Substitutions in a minibinder against a mycobacteriophage gene 88 protein

The target is the gene 88 protein of a Mycobacterium phage, or possibly one domain of it. Its binding site is largely helical, with aromatic and aliphatic side chains interspersed with polar and charged ones.

Target sequence: MASLKRSNDRKVTNYVHVTKGGNATVGIANSIGLPSGQGFSCPDATAFCAKVCYAGKLEKVRKAVSSVLLHNWELLRDADLTDTVTLLSEMMADFVKDCDKKKAPKLFRIHWDGDFFSPTYVAAWARVIRDFSDVQFWAYTRVQTAAVYLHAQKLSNLSLYFSADPDNVDVARFLEGKGINIAYVDTTFAEGKAQFPTAVRCPELNNRDFDLINAKGSACARCGLCINGRKSVLFSTTKK

Starting binder, 75 residues: MKEELLEDLKFFFELFKLQAKKTNSEEFYKRVKEYMQYMINEAKEEGDDSFDKLDEDLDNADLDNLKDFLEEELG

The two are predicted to dock like this:
Amino acid sequence: MASLKRSNDRKVTNYVHVTKGGNATVGIANSIGLPSGQGFSCPDATAFCAKVCYAGKLEKVRKAVSSVLLHNWELLRDADLTDTVTLLSEMMADFVKDCDKKKAPKLFRIHWDGDFFSPTYVAAWARVIRDFSDVQFWAYTRVQTAAVYLHAQKLSNLSLYFSADPDNVDVARFLEGKGINIAYVDTTFAEGKAQFPTAVRCPELNNRDFDLINAKGSACARCGLCINGRKSVLFSTTKK
Amino acid sequence: MKEELLEDLKFFFELFKLQAKKTNSEEFYKRVKEYMQYMINEAKEEGDDSFDKLDEDLDNADLDNLKDFLEEELG
Repeated sequence: MASLKRSNDRKVTNYVHVTKGGNATVGIANSIGLPSGQGFSCPDATAFCAKVCYAGKLEKVRKAVSSVLLHNWELLRDADLTDTVTLLSEMMADFVKDCDKKKAPKLFRIHWDGDFFSPTYVAAWARVIRDFSDVQFWAYTRVQTAAVYLHAQKLSNLSLYFSADPDNVDVARFLEGKGINIAYVDTTFAEGKAQFPTAVRCPELNNRDFDLINAKGSACARCGLCINGRKSVLFSTTKK
Repeated sequence: MKEELLEDLKFFFELFKLQAKKTNSEEFYKRVKEYMQYMINEAKEEGDDSFDKLDEDLDNADLDNLKDFLEEELG
């Protein structure tokens, strides 16, 4: 049986140990990706998102990347609940095995590219997240219904963010009012702060002696804000 | 009948009402319906059949009347 292919995200890969004599770090902080866009896995993509999506730009320019994404999409797009749970569970068991070999934390990002494209897929994820309780998952989604469903599952090992921008800010405010954390992107941090006063800036873009970007591939794992789901987070397209 | 399930179903209905531009979207309506049915079916698996009638009515609901139907059931 074909199996899902895991991917690395540079900001979370290479989690953990700096060895003596070098900058070698070893971590696994893995992810899965799907092809982005409304014709594929992102039914609620906004015009703003389509313009600034870094992951979507990467898949357009790297054929090896797009082949992995398409492989996963073809396995999942029409799978029923049982088959989807099987595919995801086997992927997660392999991930856990790799973490144990490397003595790495069990941190898994759902969708470095793509989104929660169907109710069956989301219901399968909820079951798998519950079954793999030793893994800390985090995810960002623009799919409003998926955000509500996953929030309602009360999964203590899932940190869920609704991804927002000026095109869907009204939905984001509603979801925040119900206890769902928001990952908001605007032109500047000041605009984001005005919309979400209790949210905090992503430290990656605040360069007052903060070196998160320069910690090769471990920035988000060292930061922990999104992974642990402590507060809503602000991003800026202009870095101001 | 679990109070938590009713609150979750009402949460989906509030989201449906908020989406004025998408309330006529057949794709969005189908997603809301399927998620509600997943929640109801999970409760059935745990022995709570309090929402079996709602599940059946969701299968039969006319999309043109879905908002009015849900307002009566979940208001």

All structures and binding outcomes here come from prediction, not measurement. In the starting design, binder helix 1 lies against target V148, V171 and F174, and helix 2 against target P119, T120 and A123. Both helices reach target T145 and Y149. Each variant is made from the current lead, initially the starting design, and compared with it.

Variant 1 combines F11S, R31N and Y35T. In helix 1, binder F11 contacts target V148, F174, L175, K178 and I180. In helix 2, R31 forms a salt bridge with target D44, hydrogen bonds to T145 and touches P119, while binder Y35 lies against target P119, V122, T145, A146 and Y149. With these substitutions in place, the binder is predicted to underperform the current lead. S11 reaches only target K178, N31 only P119, and T35 only Y149. Lost nonpolar contact and lost charge pairing are plausible causes, though their shares cannot be separated.

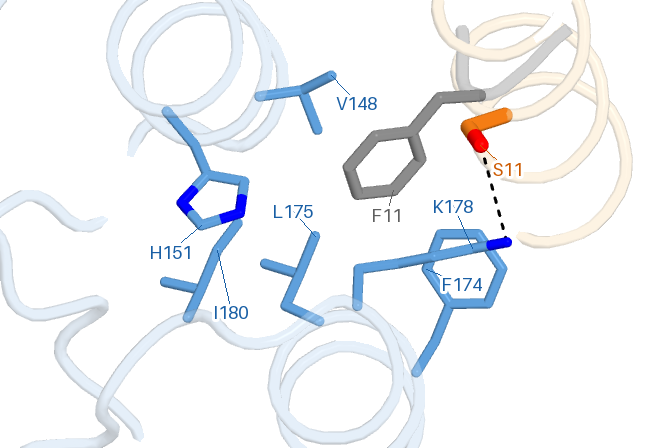
F11S is shown with target V148, F174, L175, K178 and I180, with the old side chain gray, the new one orange and target residues blue. Each close-up shows one of several predicted models, with close polar atoms joined by dashes; the text follows the consensus of the predictions, so the two can differ.

Variant 2 carries L18R, K22Y and M39T. In helix 1, binder L18 touches target V171 and F174, and K22 has no steady partner. In helix 2, M39 touches target Y149. The result is a large loss of predicted affinity. The binder cannot be placed reliably, so its new contacts are unknown. Putting a charge against the nonpolar surface beside position 18 may contribute.

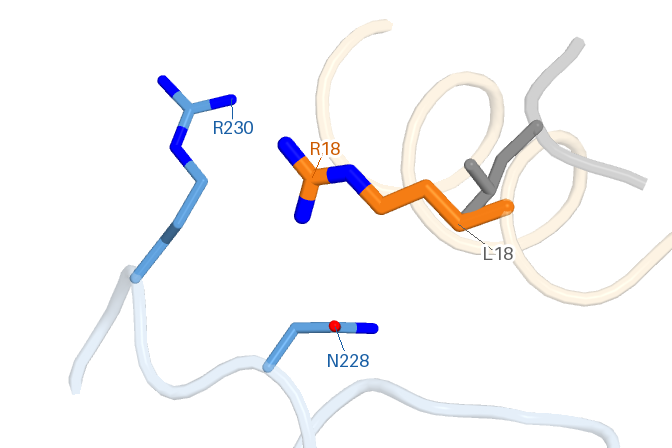
L18R is shown with target N228 and R230, with the old binder laid onto the new pose.

Variant 3 makes R31H, Y35V and E42D, all in helix 2. Binder R31 pairs with target D44, Y35 covers the patch around target P119, and E42 hydrogen bonds to target Y149. On this prediction, the substitutions would make binding weaker. H31 keeps only target P119, and V35 keeps P119 and Y149. D42 forms a salt bridge with target R127 and hydrogen bonds to Y149 and Q153. These apparently fail to offset the loss of the D44 pairing and of several contacts with target T145.

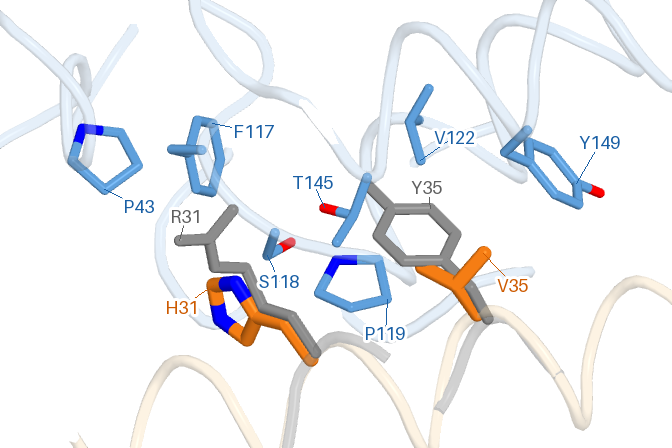
Y35V and R31H are shown with target P43, P119, V122, T145 and Y149.

Variant 4 is E42L alone, replacing the glutamate that hydrogen bonds to target Y149. The substitution neither helps nor hurts modelled binding. L42 only grazes target R127, Y149 and Q153. The hydrogen bond seems to contribute little, perhaps because water can satisfy the same groups.

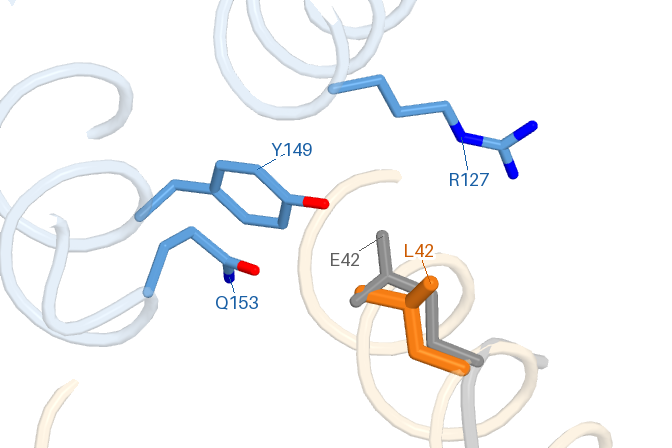
E42L is shown with target R127, Y149 and Q153.

Variant 5 combines E42L with Q19R and K67E. Binder Q19, in helix 1, touches and hydrogen bonds to target Q144, while K67, in helix 4, has no steady target contact. The prediction suggests no real difference in affinity. R19 forms a salt bridge with target D44, L42 again makes only glancing contact, and E67 finds no partner. One polar interaction may simply stand in for another.

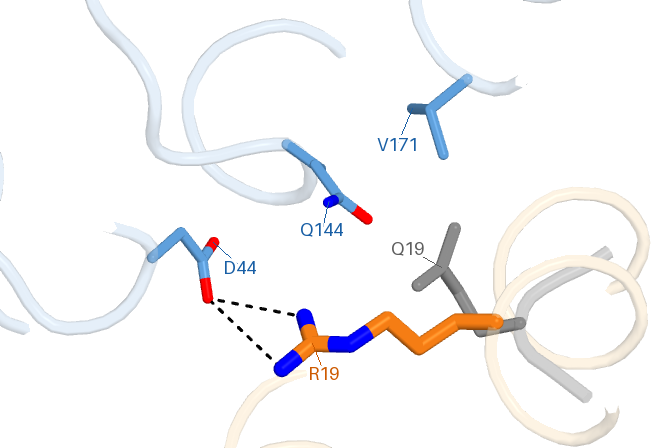
Q19R is shown with target D44, Q144 and V171.

Variant 6 carries L18V, R31H and Y35D, altering the binder residues that meet target V171 and F174, target D44, and the target P119 patch, respectively. Introduced together, they severely compromise predicted affinity. No dependable binding geometry emerges, so contacts cannot explain the result. Removing the arginine and placing a carboxylate by a mostly nonpolar patch are both plausible costs.

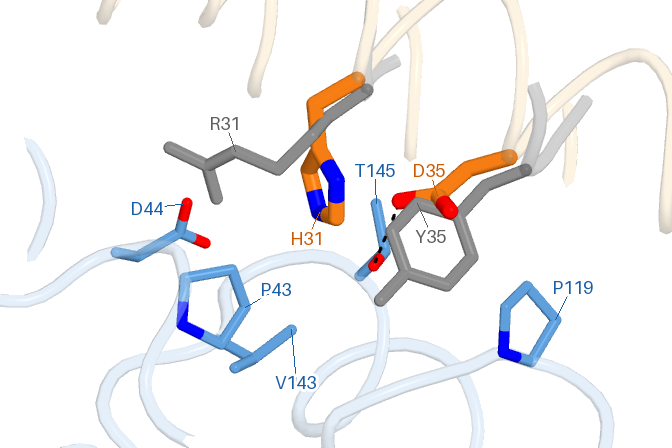
Y35D and R31H are shown with target P43, D44, P119, V143 and T145, with the old binder laid onto the new pose.

Variant 7 is Y35F alone, removing the hydroxyl from the ring that rests on target P119, V122, T145, A146 and Y149. With Y35F in place, the binder is predicted to outperform the current lead, and replaces it. F35 keeps the same partners, and binder Y38 gains contact with target L81. The tyrosine hydroxyl may have crowded the site or been buried without a hydrogen bond partner.

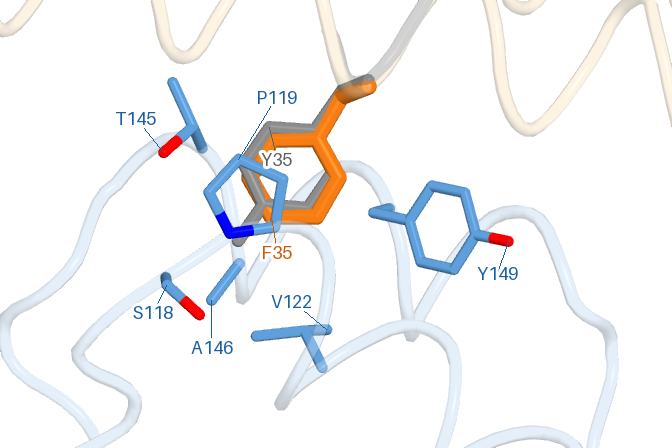
Y35F is shown with target P119, V122, T145, A146 and Y149.

Variant 8 is F35S, which takes the ring off that same patch. It yields a gain in predicted affinity and is carried forward. S35 only brushes target P119, T145 and Y149, while binder R31 gains packing against target T145. Contact area does not explain this result. A small residue may let helix 2 settle more comfortably, which would fit the order of serine over phenylalanine over tyrosine. The earlier threonine, valine and aspartate variants all lack R31 as well, so they do not test size alone.

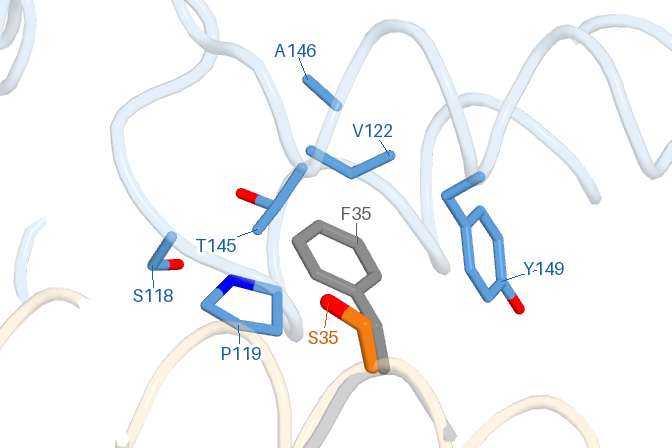
F35S is shown with target P119, V122, T145, A146 and Y149.

Variant 9 combines L18H, R31Y and E42T. Binder L18 touches target V171 and F174, and R31 engages target P43, D44, P119 and T145. E42 now only skims target R127, R130 and Y149. On this prediction, binding would be much weaker. H18 keeps its neighbours and hydrogen bonds to target D170, Y31 hydrogen bonds to the backbone of target F116 and S118, and T42 remains marginal. The new bonds may not repay the loss of the salt bridge to target D44 or the added polarity at position 18.

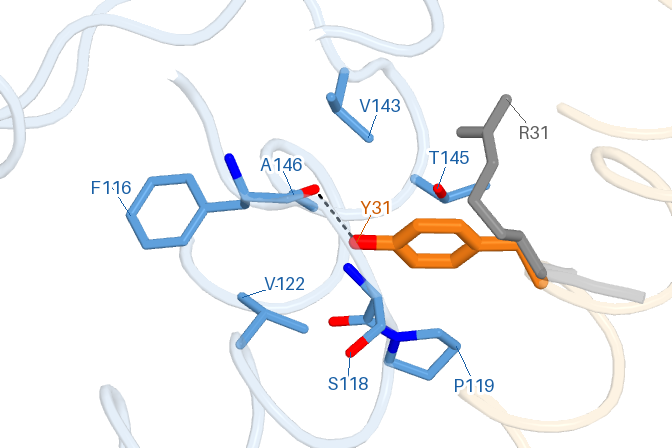
R31Y is shown with target F116, S118, P119, V143 and T145.

Variant 10 makes Q19R, E42L and K44E. Binder Q19 hydrogen bonds to target Q144, E42 makes only light contact, and binder K44, in helix 2, has no steady partner. The combination hurts modelled binding. R19 again pairs with target D44, but binder E14 loses its salt bridge to target K178. Since Q19R and E42L are tolerated in variant 5, the difference may lie in K44E or in the serine now at position 35.

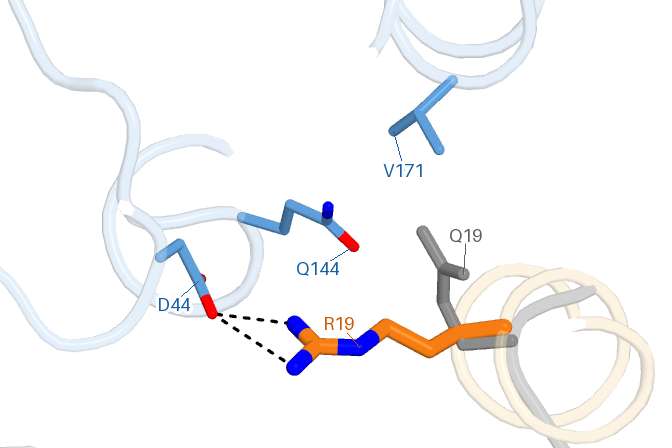
Q19R is shown with target D44, Q144 and V171.

Variant 11 carries F12L, Q19V and M39L. Binder F12, in helix 1, contacts target T145, V148 and Y149, while Q19 meets target Q144 and M39 meets target Y149. The prediction points to a gain in affinity, and this becomes the current lead. L12 keeps target T145 and V148, V19 lightly touches target Q144 and V171, and L39 stays on target Y149. The contacts offer no clear explanation, and no single substitution can be credited, but the hydrogen bond to Q144 appears dispensable.

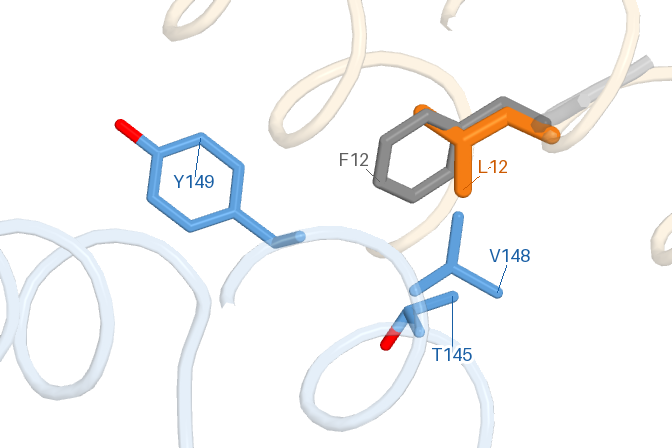
F12L is shown with target T145, V148 and Y149.

Variant 12 combines K2Y, L12F and S35F. Binder K2 lies in a loop without steady target contact, L12 touches target T145 and V148, and S35 brushes the target P119 patch. Together, the substitutions sharply reduce predicted affinity. Y2 finds no partner, F12 regains target Y149 and F35 covers its former patch, while binder E45 loses its salt bridge to target R127. Bulk at position 35 is a likely contributor given variant 8, though it may not account for the whole loss.

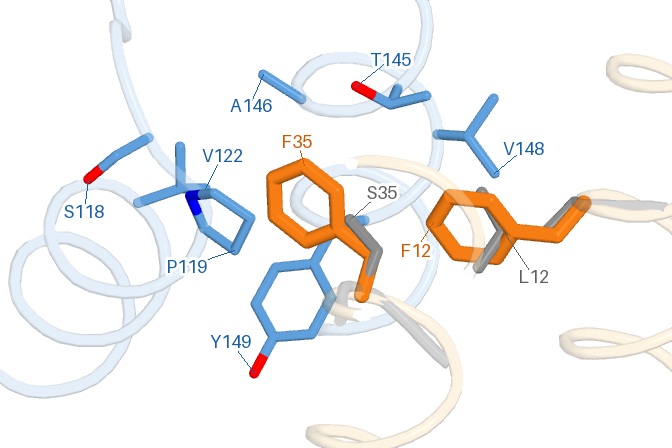
S35F and L12F are shown with target P119, V122, T145, V148 and Y149.

Variant 13 makes L12F, Y38L and K67L. Binder L12 sits on target T145 and V148, and K67 has no steady partner. Y38, in helix 2, contacts target P119, T120, A123 and Y149 and hydrogen bonds to T120. With these in place, the binder is predicted to match the current lead, which is retained. L38 loses target T120 but keeps P119, A123 and Y149, and F12 adds target Y149. Either the hydrogen bond matters little or the changes offset each other.

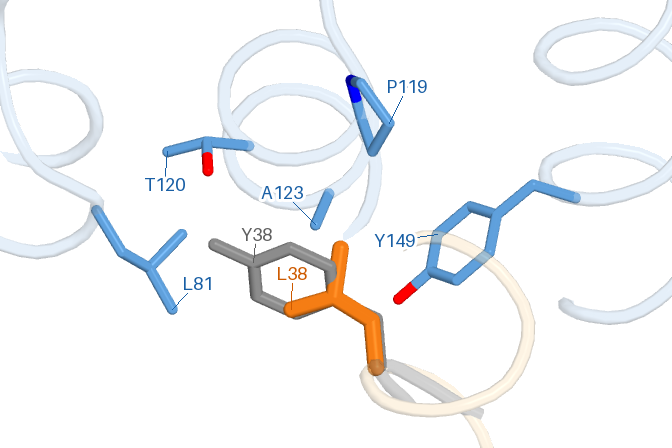
Y38L is shown with target L81, P119, T120, A123 and Y149.

Variant 14 carries D8F, F11L and E45Y. In helix 1, binder D8 touches target A152 and F11 occupies the nonpolar cluster around target F174. In helix 2, E45 pairs with target R127. The result is a large loss of predicted affinity, and the binder's position on the target becomes uncertain. Leucine may fill the cluster less well than phenylalanine, but the other two substitutions could also be responsible.

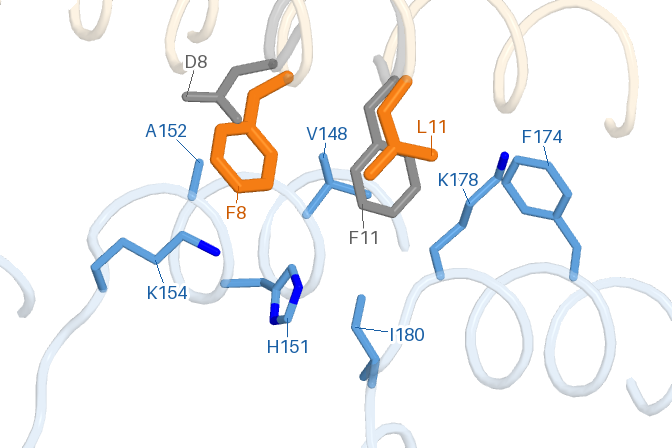
F11L and D8F are shown with target V148, A152, F174, K178 and I180.

Variant 15 combines L12F, E27S and E73K. Binder L12 touches target T145 and V148, E27 in helix 2 lies near the like charge of target D44, and E73 in helix 4 has no steady partner. On this prediction, binding would be slightly stronger, and all three substitutions are carried forward. F12 reaches target Y149 and binder F28 gains target T145, although R31 loses its hydrogen bond there. S27 and K73 make no steady contact. Relief of repulsion from target D44 is a plausible contributor, but is not isolated.

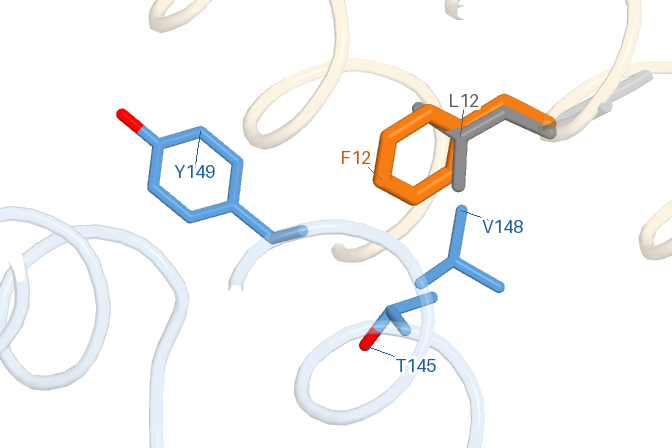
L12F is shown with target T145, V148 and Y149.

Variant 16 makes E34K, S35F and L66M. In helix 2, binder E34 rests on target P119 and S35 grazes the same patch. L66, in helix 4, has no steady partner. The combination hurts modelled binding. K34 keeps target P119, M66 remains unengaged and F35 recovers its broad contacts, while binder R31 loses target P43. The ring may again disturb the seating of helix 2, though the charge reversal at position 34 could also matter.

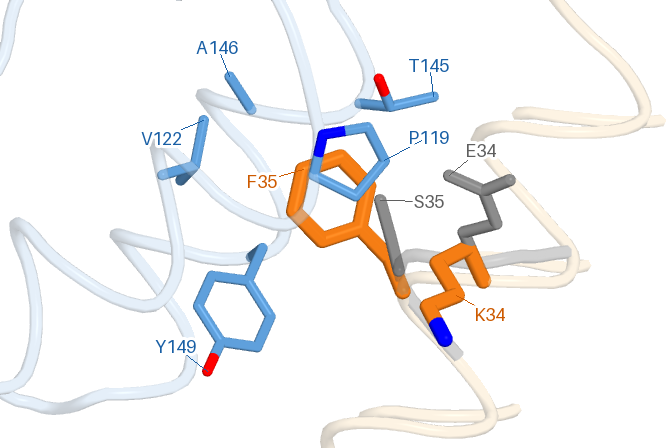
S35F and E34K are shown with target P119, V122, T145, A146 and Y149.

The best design overall is variant 15, which differs from the start by Q19V, E27S, Y35S, M39L and E73K. It is predicted to bind far better than the starting design, with a confidently modelled interface.

Final sequence: MKEELLEDLKFFFELFKLVAKKTNSESFYKRVKESMQYLINEAKEEGDDSFDKLDEDLDNADLDNLKDFLEEKLG

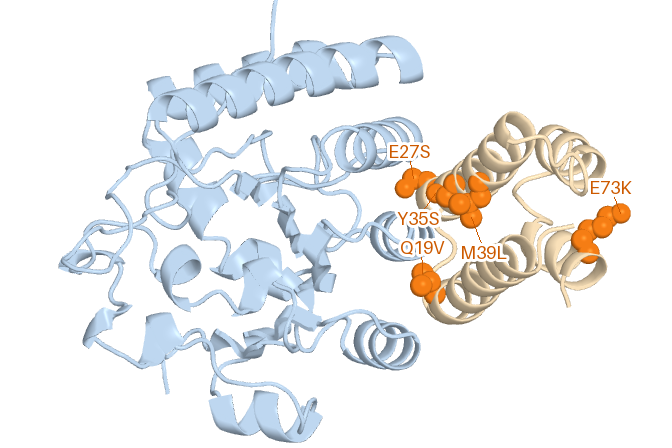
The final complex is shown with the target pale blue, the binder pale orange and side chains that differ from the start as orange spheres.

The predictions favor a nonpolar face on binder helix 1, with F11 in the cluster of target V148, F174, L175 and I180, phenylalanine or leucine at position 12, and L15 and L18 against target F174. On helix 2, they favor R31 paired with target D44, tyrosine or leucine at position 38, and L39 against target Y149. Binder E14, K22 and E45 add salt bridges to target K178, D170 and R127, respectively, and a neutral residue at position 27 may help by avoiding repulsion. Hydrogen bonds from positions 19 and 42 appear optional.

The best isolated preference is at binder position 35, where serine is favored over an aromatic ring despite touching less of the target. The predictions also argue against replacing F11, L18 or R31. Every variant that does so fares worse, although each carries other substitutions too.